Tuning an antibody against an acyl carrier protein

Our target is an acyl carrier protein from an Actinomycetes bacterium.

The target sequence is: MNGHKAAGDAVRALVLDEVLRIAPDIEPSALDDTADLRRTADLDSLDFQTLIEAIAARTGVVVPEGDYQQVRSLQGMTDYISSRMG

The starting antibody Fv, with its heavy chain (HC) and light chain (LC) each numbered sequentially, is: VH: QVQLVQSGAEVKKPGSSVKVSCKASGGTFNNFNFSWVRQAPGQGLEWMGGIYSTIGFTNYAQKFQGRVTITADESTSTAYMELSSLRSEDTAVYYCARKEFPYNTLDFWGQGTLVTVSS VL: DIVMTQSPDSLAVSLGERATINCKSSQSLYNSNTGKNKLAWYQQKPGQPPKLLIYWASTRASGVPDRFSGSGSGTDFTLTISSLQAEDVAVYYCQQNFDYTYTFGQGTKVEIK

In silico complex, binder last:
């Protein structure tokens, strides 16, 4: 489904933008979308919560603490957010 | 308390374009996600397309691809729908509608804008 | 595009009796990521915009009377009005929001018998 893929790409760009605001030293082209963001971007628990809250503020999609295991990577976050926006 | 107020009725000639506005008020908005739905006289609801302003994404029903343009201006809380190359079959009431998290259904609707296309 | 098909096209029901409207989608509306069936029901009275009744197949929107209920999953869904009232005379639409499109069924007109 072309529209669903395009929405996913747009959500990924939003998520990456928020990651880069917190961790500006990351090279986007070198990111492994399946890798753990906390490890890859050296985020502590407060940073990760800040990321979650920033995404919720922009998208309206709240990630409850019970779902944090689903959103540990860029791909996981993208899938979680995009499936709940549309 | 969200309200969507649309621009007034229009009479258009075949081949022309129409642009309908939809101003949102009466709430705090985290995002500007709007859909446009039309209804020809005596007919059902037909989704035309929508915009997800926060992620810069616009999606159109295949039937309208190439003729419809949907935009939003967040500074004025206003969504727009422009339909070009109008035909008599485009005579309809045009609704804007907006979703609210978390269910993403069309839960707030404007009053509708009658667009009449006649020669 | 996901095609939504309602049955019947029109329905006449005596006051206080049960009205049942069916909706079938051309593909599953179950989103495994969210665990939700992305199906909604709307009511439209003459001269008015549509009003949301049911979302996620079975959840009533705020302010919707208990006599309205939704059921089903996957591709087959049902709206039930358990005891039809005079104010329930309207056209009812199912609508999918599974794939960033918002396809509507053709509508079911409910009348008093």

The structures and binding effects here may be plausible, but all are computed predictions rather than measurements.

We begin with a trial that combines HC K99R and LC N33G. HC Lys99, in CDR-H3, hydrogen-bonds to the backbone of target Met85. LC Asn33, in CDR-L1, rests against target Ser83 and hydrogen-bonds to both Ser83 and Arg84. The predicted effect is negative, so the starting design remains the parent, the best design so far. The variant has no reliable pose to inspect. Glycine gives up the asparagine's amide, and arginine may be too bulky for the lysine's place, but we cannot separate those costs.

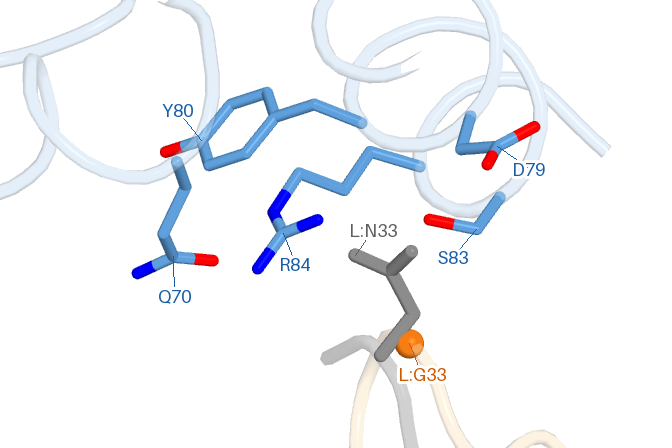
LC N33G near target Asp79, Tyr80, Ser83 and Arg84, with the old side chain in gray, the new one in orange and target residues in blue. Only one of the repeated predictions is pictured each time, with dashes for its possible hydrogen bonds; a bond that most other predictions lack is treated as absent in the text.

Trial 2 moves to CDR-H2 with HC Y52H and HC T54V. Tyr52 grazes target Met85 and Gly86, while Thr54 lies against target Arg58 and hydrogen-bonds to its backbone. Together the mutations are expected to reduce affinity, and we keep the parent. Again the binding mode is uncertain. Valine has threonine's shape without its hydroxyl, so a lost hydrogen bond is a reasonable suspect, although the histidine could also be responsible.

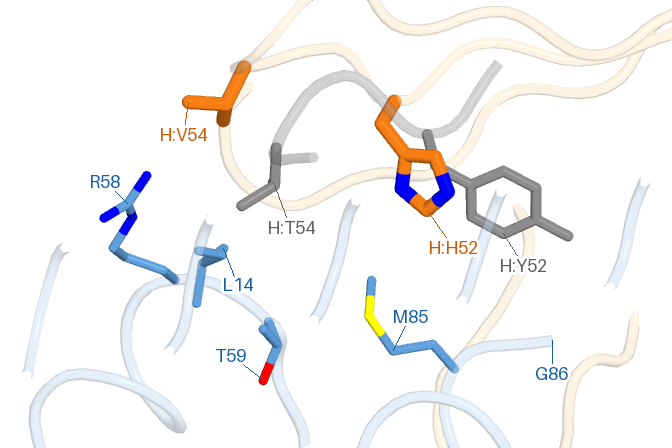
HC Y52H and T54V laid onto the parent's pose, with target Leu14, Arg58, Thr59, Met85 and Gly86.

Next comes HC N31I, in CDR-H1, where the asparagine only brushes target Thr59. The predicted effect is positive, and this variant becomes the parent. Ile31 now packs against Thr59, at the end of a target helix. Threonine is polar, but it also offers a methyl group, and a branched hydrocarbon probably covers that surface better than an amide does.

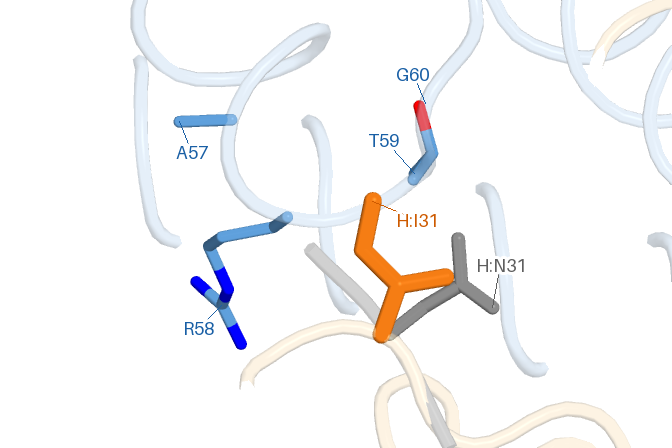
HC N31I beside target Ala57, Arg58, Thr59 and Gly60.

In trial 4, LC T34S removes a methyl group from a CDR-L1 residue that sits against target Ser83 and Arg84. This is expected to reduce affinity sharply, so Thr34 stays. No dependable pose emerges. Since serine keeps the hydroxyl, the likely loss is threonine's branched shape, which may both fill space against the target and steady the loop.

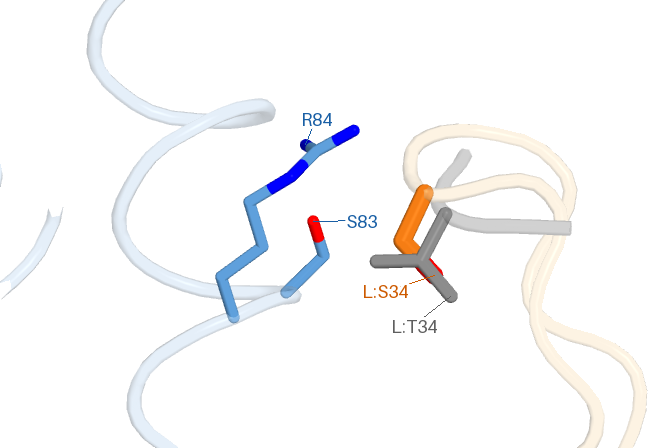
LC T34S with target Ser83 and Arg84.

Now take LC N31I together with LC Y102F. LC Asn31, in CDR-L1, has a glancing contact with target Ser83, and Tyr102, in CDR-L3, has one with target Met85. The predicted effect is strongly negative, and neither mutation is kept. The variant cannot be placed on the target with confidence. Both mutations remove polar groups, which might matter for loop structure, but such faint contacts do not explain so large a drop.

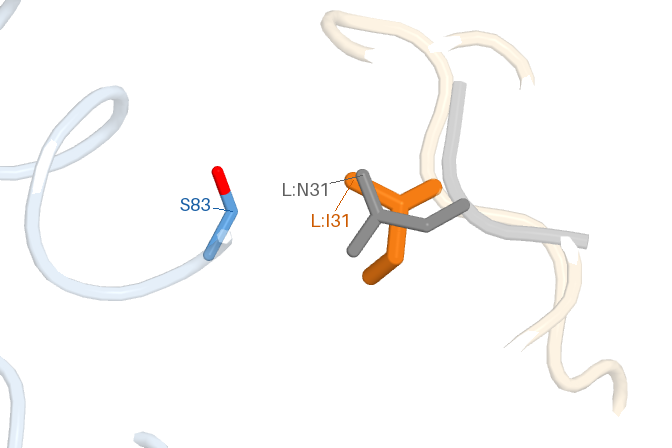
LC N31I, one of this trial's mutations, next to target Ser83.

Trial 6 changes LC Tyr102 alone, with Y102N, replacing the ring that skims target Met85. Predicted affinity is essentially unchanged, and the parent stands. Asn102 just reaches target Gly86. Elsewhere, HC Tyr52 and HC Lys99 gain hydrogen bonds to the Gly86 backbone and HC Ile31 gains contact with target Arg58, while LC Asn33 loses its hydrogen bond to target Arg84. These shifts may cancel. The tyrosine seems dispensable, which turns suspicion in the previous trial toward LC N31I without settling the matter.

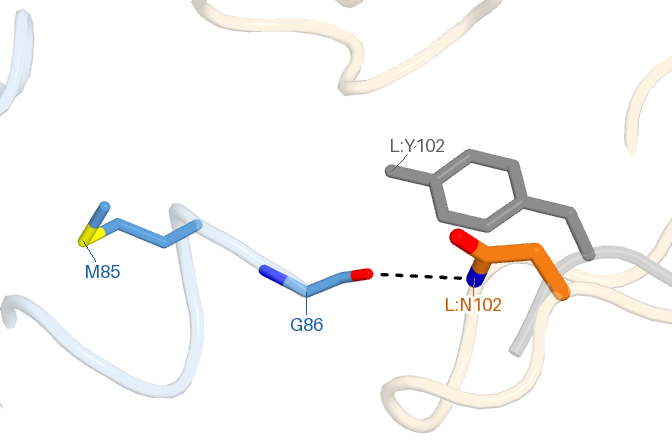
LC Y102N with target Met85 and Gly86.

We turn to CDR-H3 for HC F101R. The phenylalanine lies on target Gly60 and Val61, in the loop following a helix. A large reduction in affinity is expected, and the mutation is dropped. There is no trustworthy pose, but the chemistry suggests a reason. Glycine and valine offer a largely nonpolar surface with no charged partner for arginine, and the nearby target Arg84 may repel it.

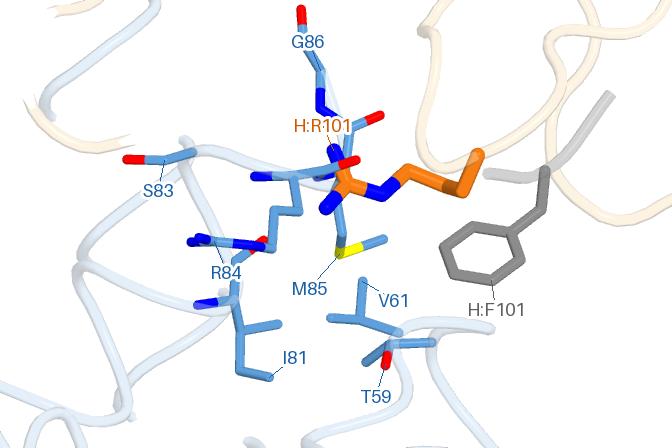
HC F101R laid onto the parent's pose, among target Thr59, Val61, Arg84 and Met85.

Trial 8 tests LC N31H, at the asparagine that lightly touches target Ser83. Here the predicted effect is negative, and we stay with the parent. His31 does pack against Ser83, but LC Thr34 loses its contact with that serine, and LC Lys38 loses its hydrogen bond to the serine's backbone. The larger ring appears to displace its neighbours. When you judge a new contact, look at what it costs the rest of the loop.

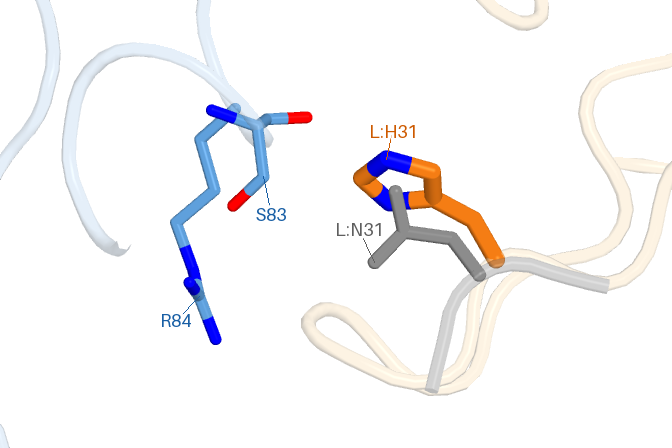
LC N31H beside target Ser83 and Arg84.

With HC T54S we revisit the threonine that hydrogen-bonds to the backbone of target Arg58. The predicted effect is neutral, so the parent keeps Thr54. Serine makes the same hydrogen bond, suggesting that the hydroxyl is the useful part and the methyl is optional. That fits the earlier valine variant, though it carried another mutation too. Notice how differently the same threonine-to-serine swap fares here and at LC position 34.

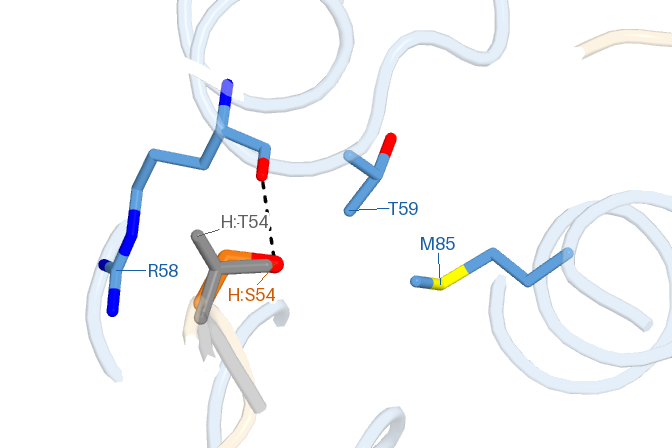
HC T54S with target Arg58, Thr59 and Met85.

Trial 10 is LC T34P, replacing the threonine that leans on target Ser83 and Arg84. It is expected to reduce affinity and is set aside. Pro34 retains only the Arg84 contact. Its neighbour LC Asn33 stops packing on Ser83, and its backbone hydrogen bond moves from Arg84 to Ser83, while LC Tyr100 picks up target His4. Proline may preserve some of the bulk that serine lacks, but its constrained backbone probably reshapes the loop unfavorably.

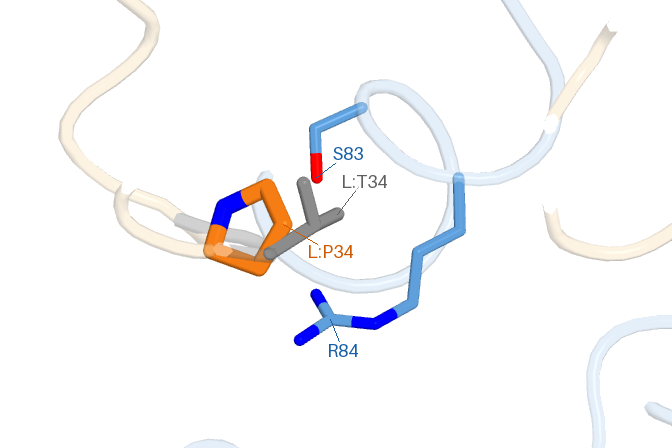
LC T34P against target Ser83 and Arg84.

The next trial, HC F101I, exchanges the aromatic ring on target Gly60 and Val61 for a branched aliphatic side chain. This mutation is expected to enhance affinity, and we carry it forward alongside HC N31I. Ile101 keeps those contacts and also reaches target Met85, while HC Thr54 settles against target Arg58. The site seems to favor a compact hydrophobe, which can fit between the loop and the methionine more closely than a flat ring.

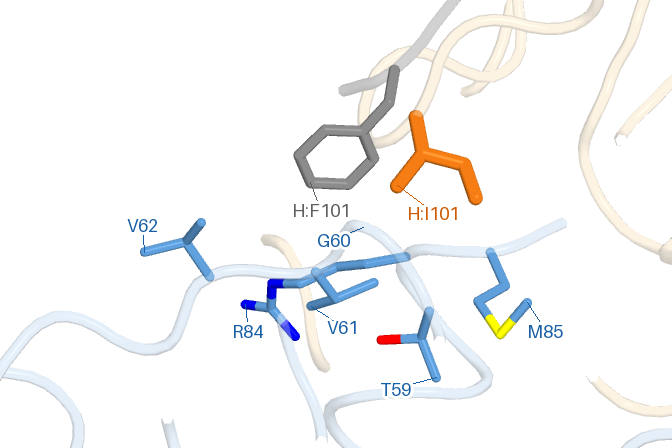
HC F101I among target Thr59, Gly60, Val61, Arg84 and Met85.

Trial 12 pairs HC F57L with LC F98S. HC Phe57, in CDR-H2, covers target Gly3, Ala6 and Ala7, and LC Phe98, in CDR-L3, is only just in contact with target Gly86. Predicted affinity hardly moves, and the parent is retained. Leu57 touches only Ala7, and Ser98 stays at the fringe of Gly86. Neither ring looks essential in this combination, although opposing effects could be hidden in the pair.

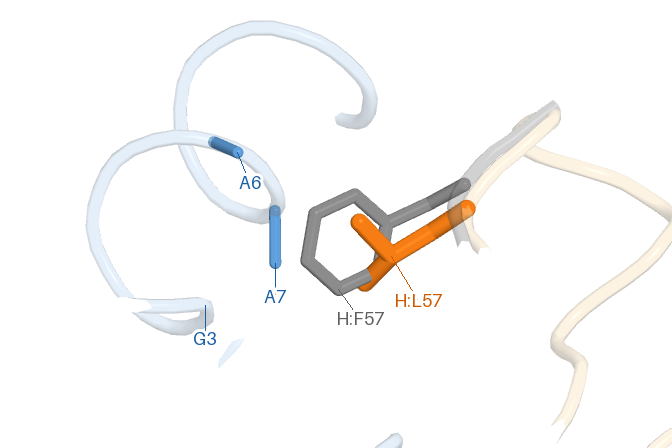
HC F57L, one of this trial's mutations, with target Gly3, Ala6 and Ala7.

Now consider LC Y100L, in CDR-L3. Tyr100 packs against target Ala7, Met85 and Gly86, hydrogen-bonds to the backbone of target Ser82, and forms a backbone-to-backbone hydrogen bond with Gly86. The predicted effect is strongly negative, so the parent is unchanged. With leucine, the pose becomes uncertain. The tyrosine bridges the target's first and last helices, and leucine probably lacks the reach and broad surface to do that.

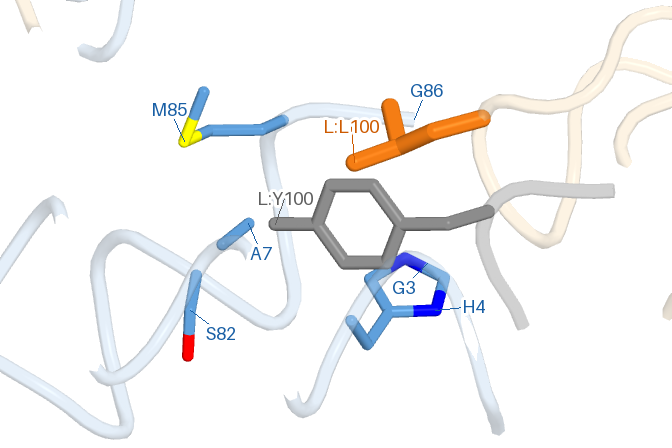
LC Y100L with target His4, Ala7, Ser82, Met85 and Gly86.

Trial 14 combines HC N33A with LC Y100W. HC Asn33, in CDR-H1, makes marginal contact with target Met85, and LC Tyr100 spans target Ala7, Ser82, Met85 and Gly86, as we just saw. For this pair the predicted effect is positive, and both mutations enter the parent. Ala33 has no persistent target contact. Trp100 packs against target His4, Ala7, Val11, Ser82, Met85 and Gly86, keeping the backbone hydrogen bond with Gly86 but giving up the bond to Ser82. Meanwhile HC Ile101 loses target Val61, and HC Asn104 loses Met85. The indole's wider coverage is an attractive explanation, but neither mutation is tested alone, so the credit belongs to the pair.

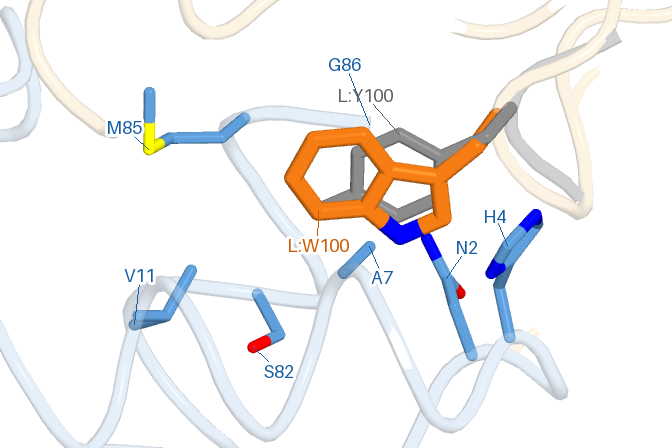
LC Y100W, one of this trial's mutations, among target His4, Ala7, Val11, Ser82, Met85 and Gly86.

Trial 15 applies HC I101F, restoring the original residue where isoleucine now contacts target Gly60 and Met85. It is expected to reduce affinity substantially, and Ile101 stays. The phenylalanine touches Met85 but misses Gly60. HC Phe57 gains contact with target Gly3 and LC Asn33 gains a hydrogen bond to target Ser83, apparently without compensating. The contacts alone hardly explain the size of the drop, but isoleucine is now favored over phenylalanine in both backgrounds.

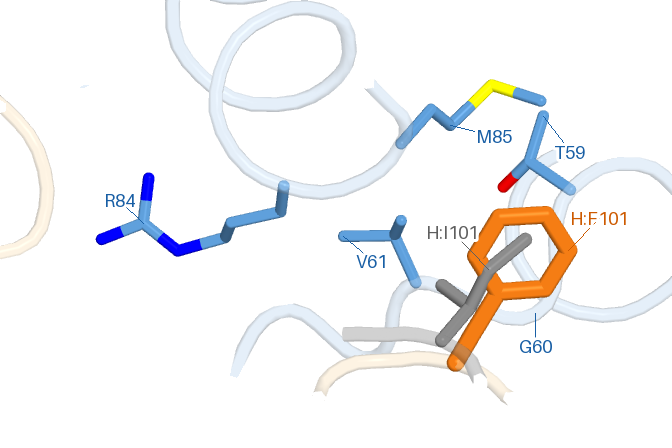
HC I101F with target Thr59, Gly60, Val61, Arg84 and Met85.

The best design overall therefore carries HC N31I, HC N33A, HC F101I and LC Y100W. Its predicted binding is far better than that of the starting antibody, and its interface is modelled with confidence.

Its sequence is: VH: QVQLVQSGAEVKKPGSSVKVSCKASGGTFNIFAFSWVRQAPGQGLEWMGGIYSTIGFTNYAQKFQGRVTITADESTSTAYMELSSLRSEDTAVYYCARKEIPYNTLDFWGQGTLVTVSS VL: DIVMTQSPDSLAVSLGERATINCKSSQSLYNSNTGKNKLAWYQQKPGQPPKLLIYWASTRASGVPDRFSGSGSGTDFTLTISSLQAEDVAVYYCQQNFDWTYTFGQGTKVEIK

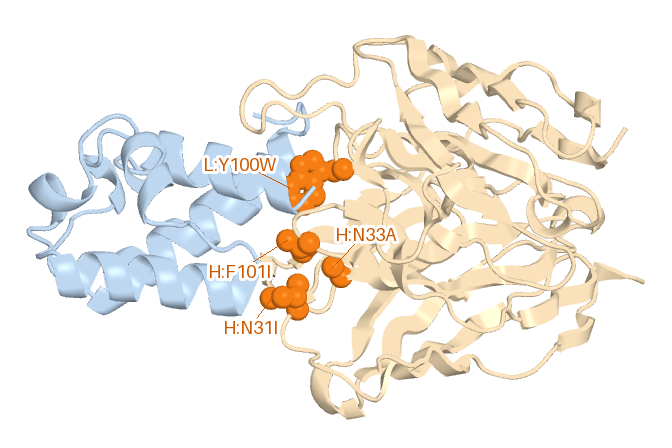
The whole final complex, with the target in pale blue, the antibody in pale orange and side chains that differ from the start as orange spheres.

So what does this target want from a binder? The predictions favor hydrophobic side chains of the appropriate shape around target Met85 and the surfaces beside it. That means a large aromatic at LC position 100, reaching across to target Ala7 and Val11, and a compact, branched residue at HC position 101, between Gly60 and Met85. Isoleucine at HC position 31 covers target Arg58 to Gly60. HC Ile55, never varied here, packs on target Ala10, Leu14 and Met85.

Around that core, the predictions favor keeping the polar anchors: a small hydroxyl side chain at HC position 54 for the backbone of target Arg58, and HC Asn104, LC Asn33 and LC Lys38 for hydrogen bonds to target Ser83 and Arg84, with LC Thr34 packed alongside. HC position 57 and LC positions 98 and 102 appear more forgiving. The predictions argue against arginine or phenylalanine at HC position 101, leucine at LC position 100, and disturbing the close fit of CDR-L1, where every variant tried is expected to bind less well.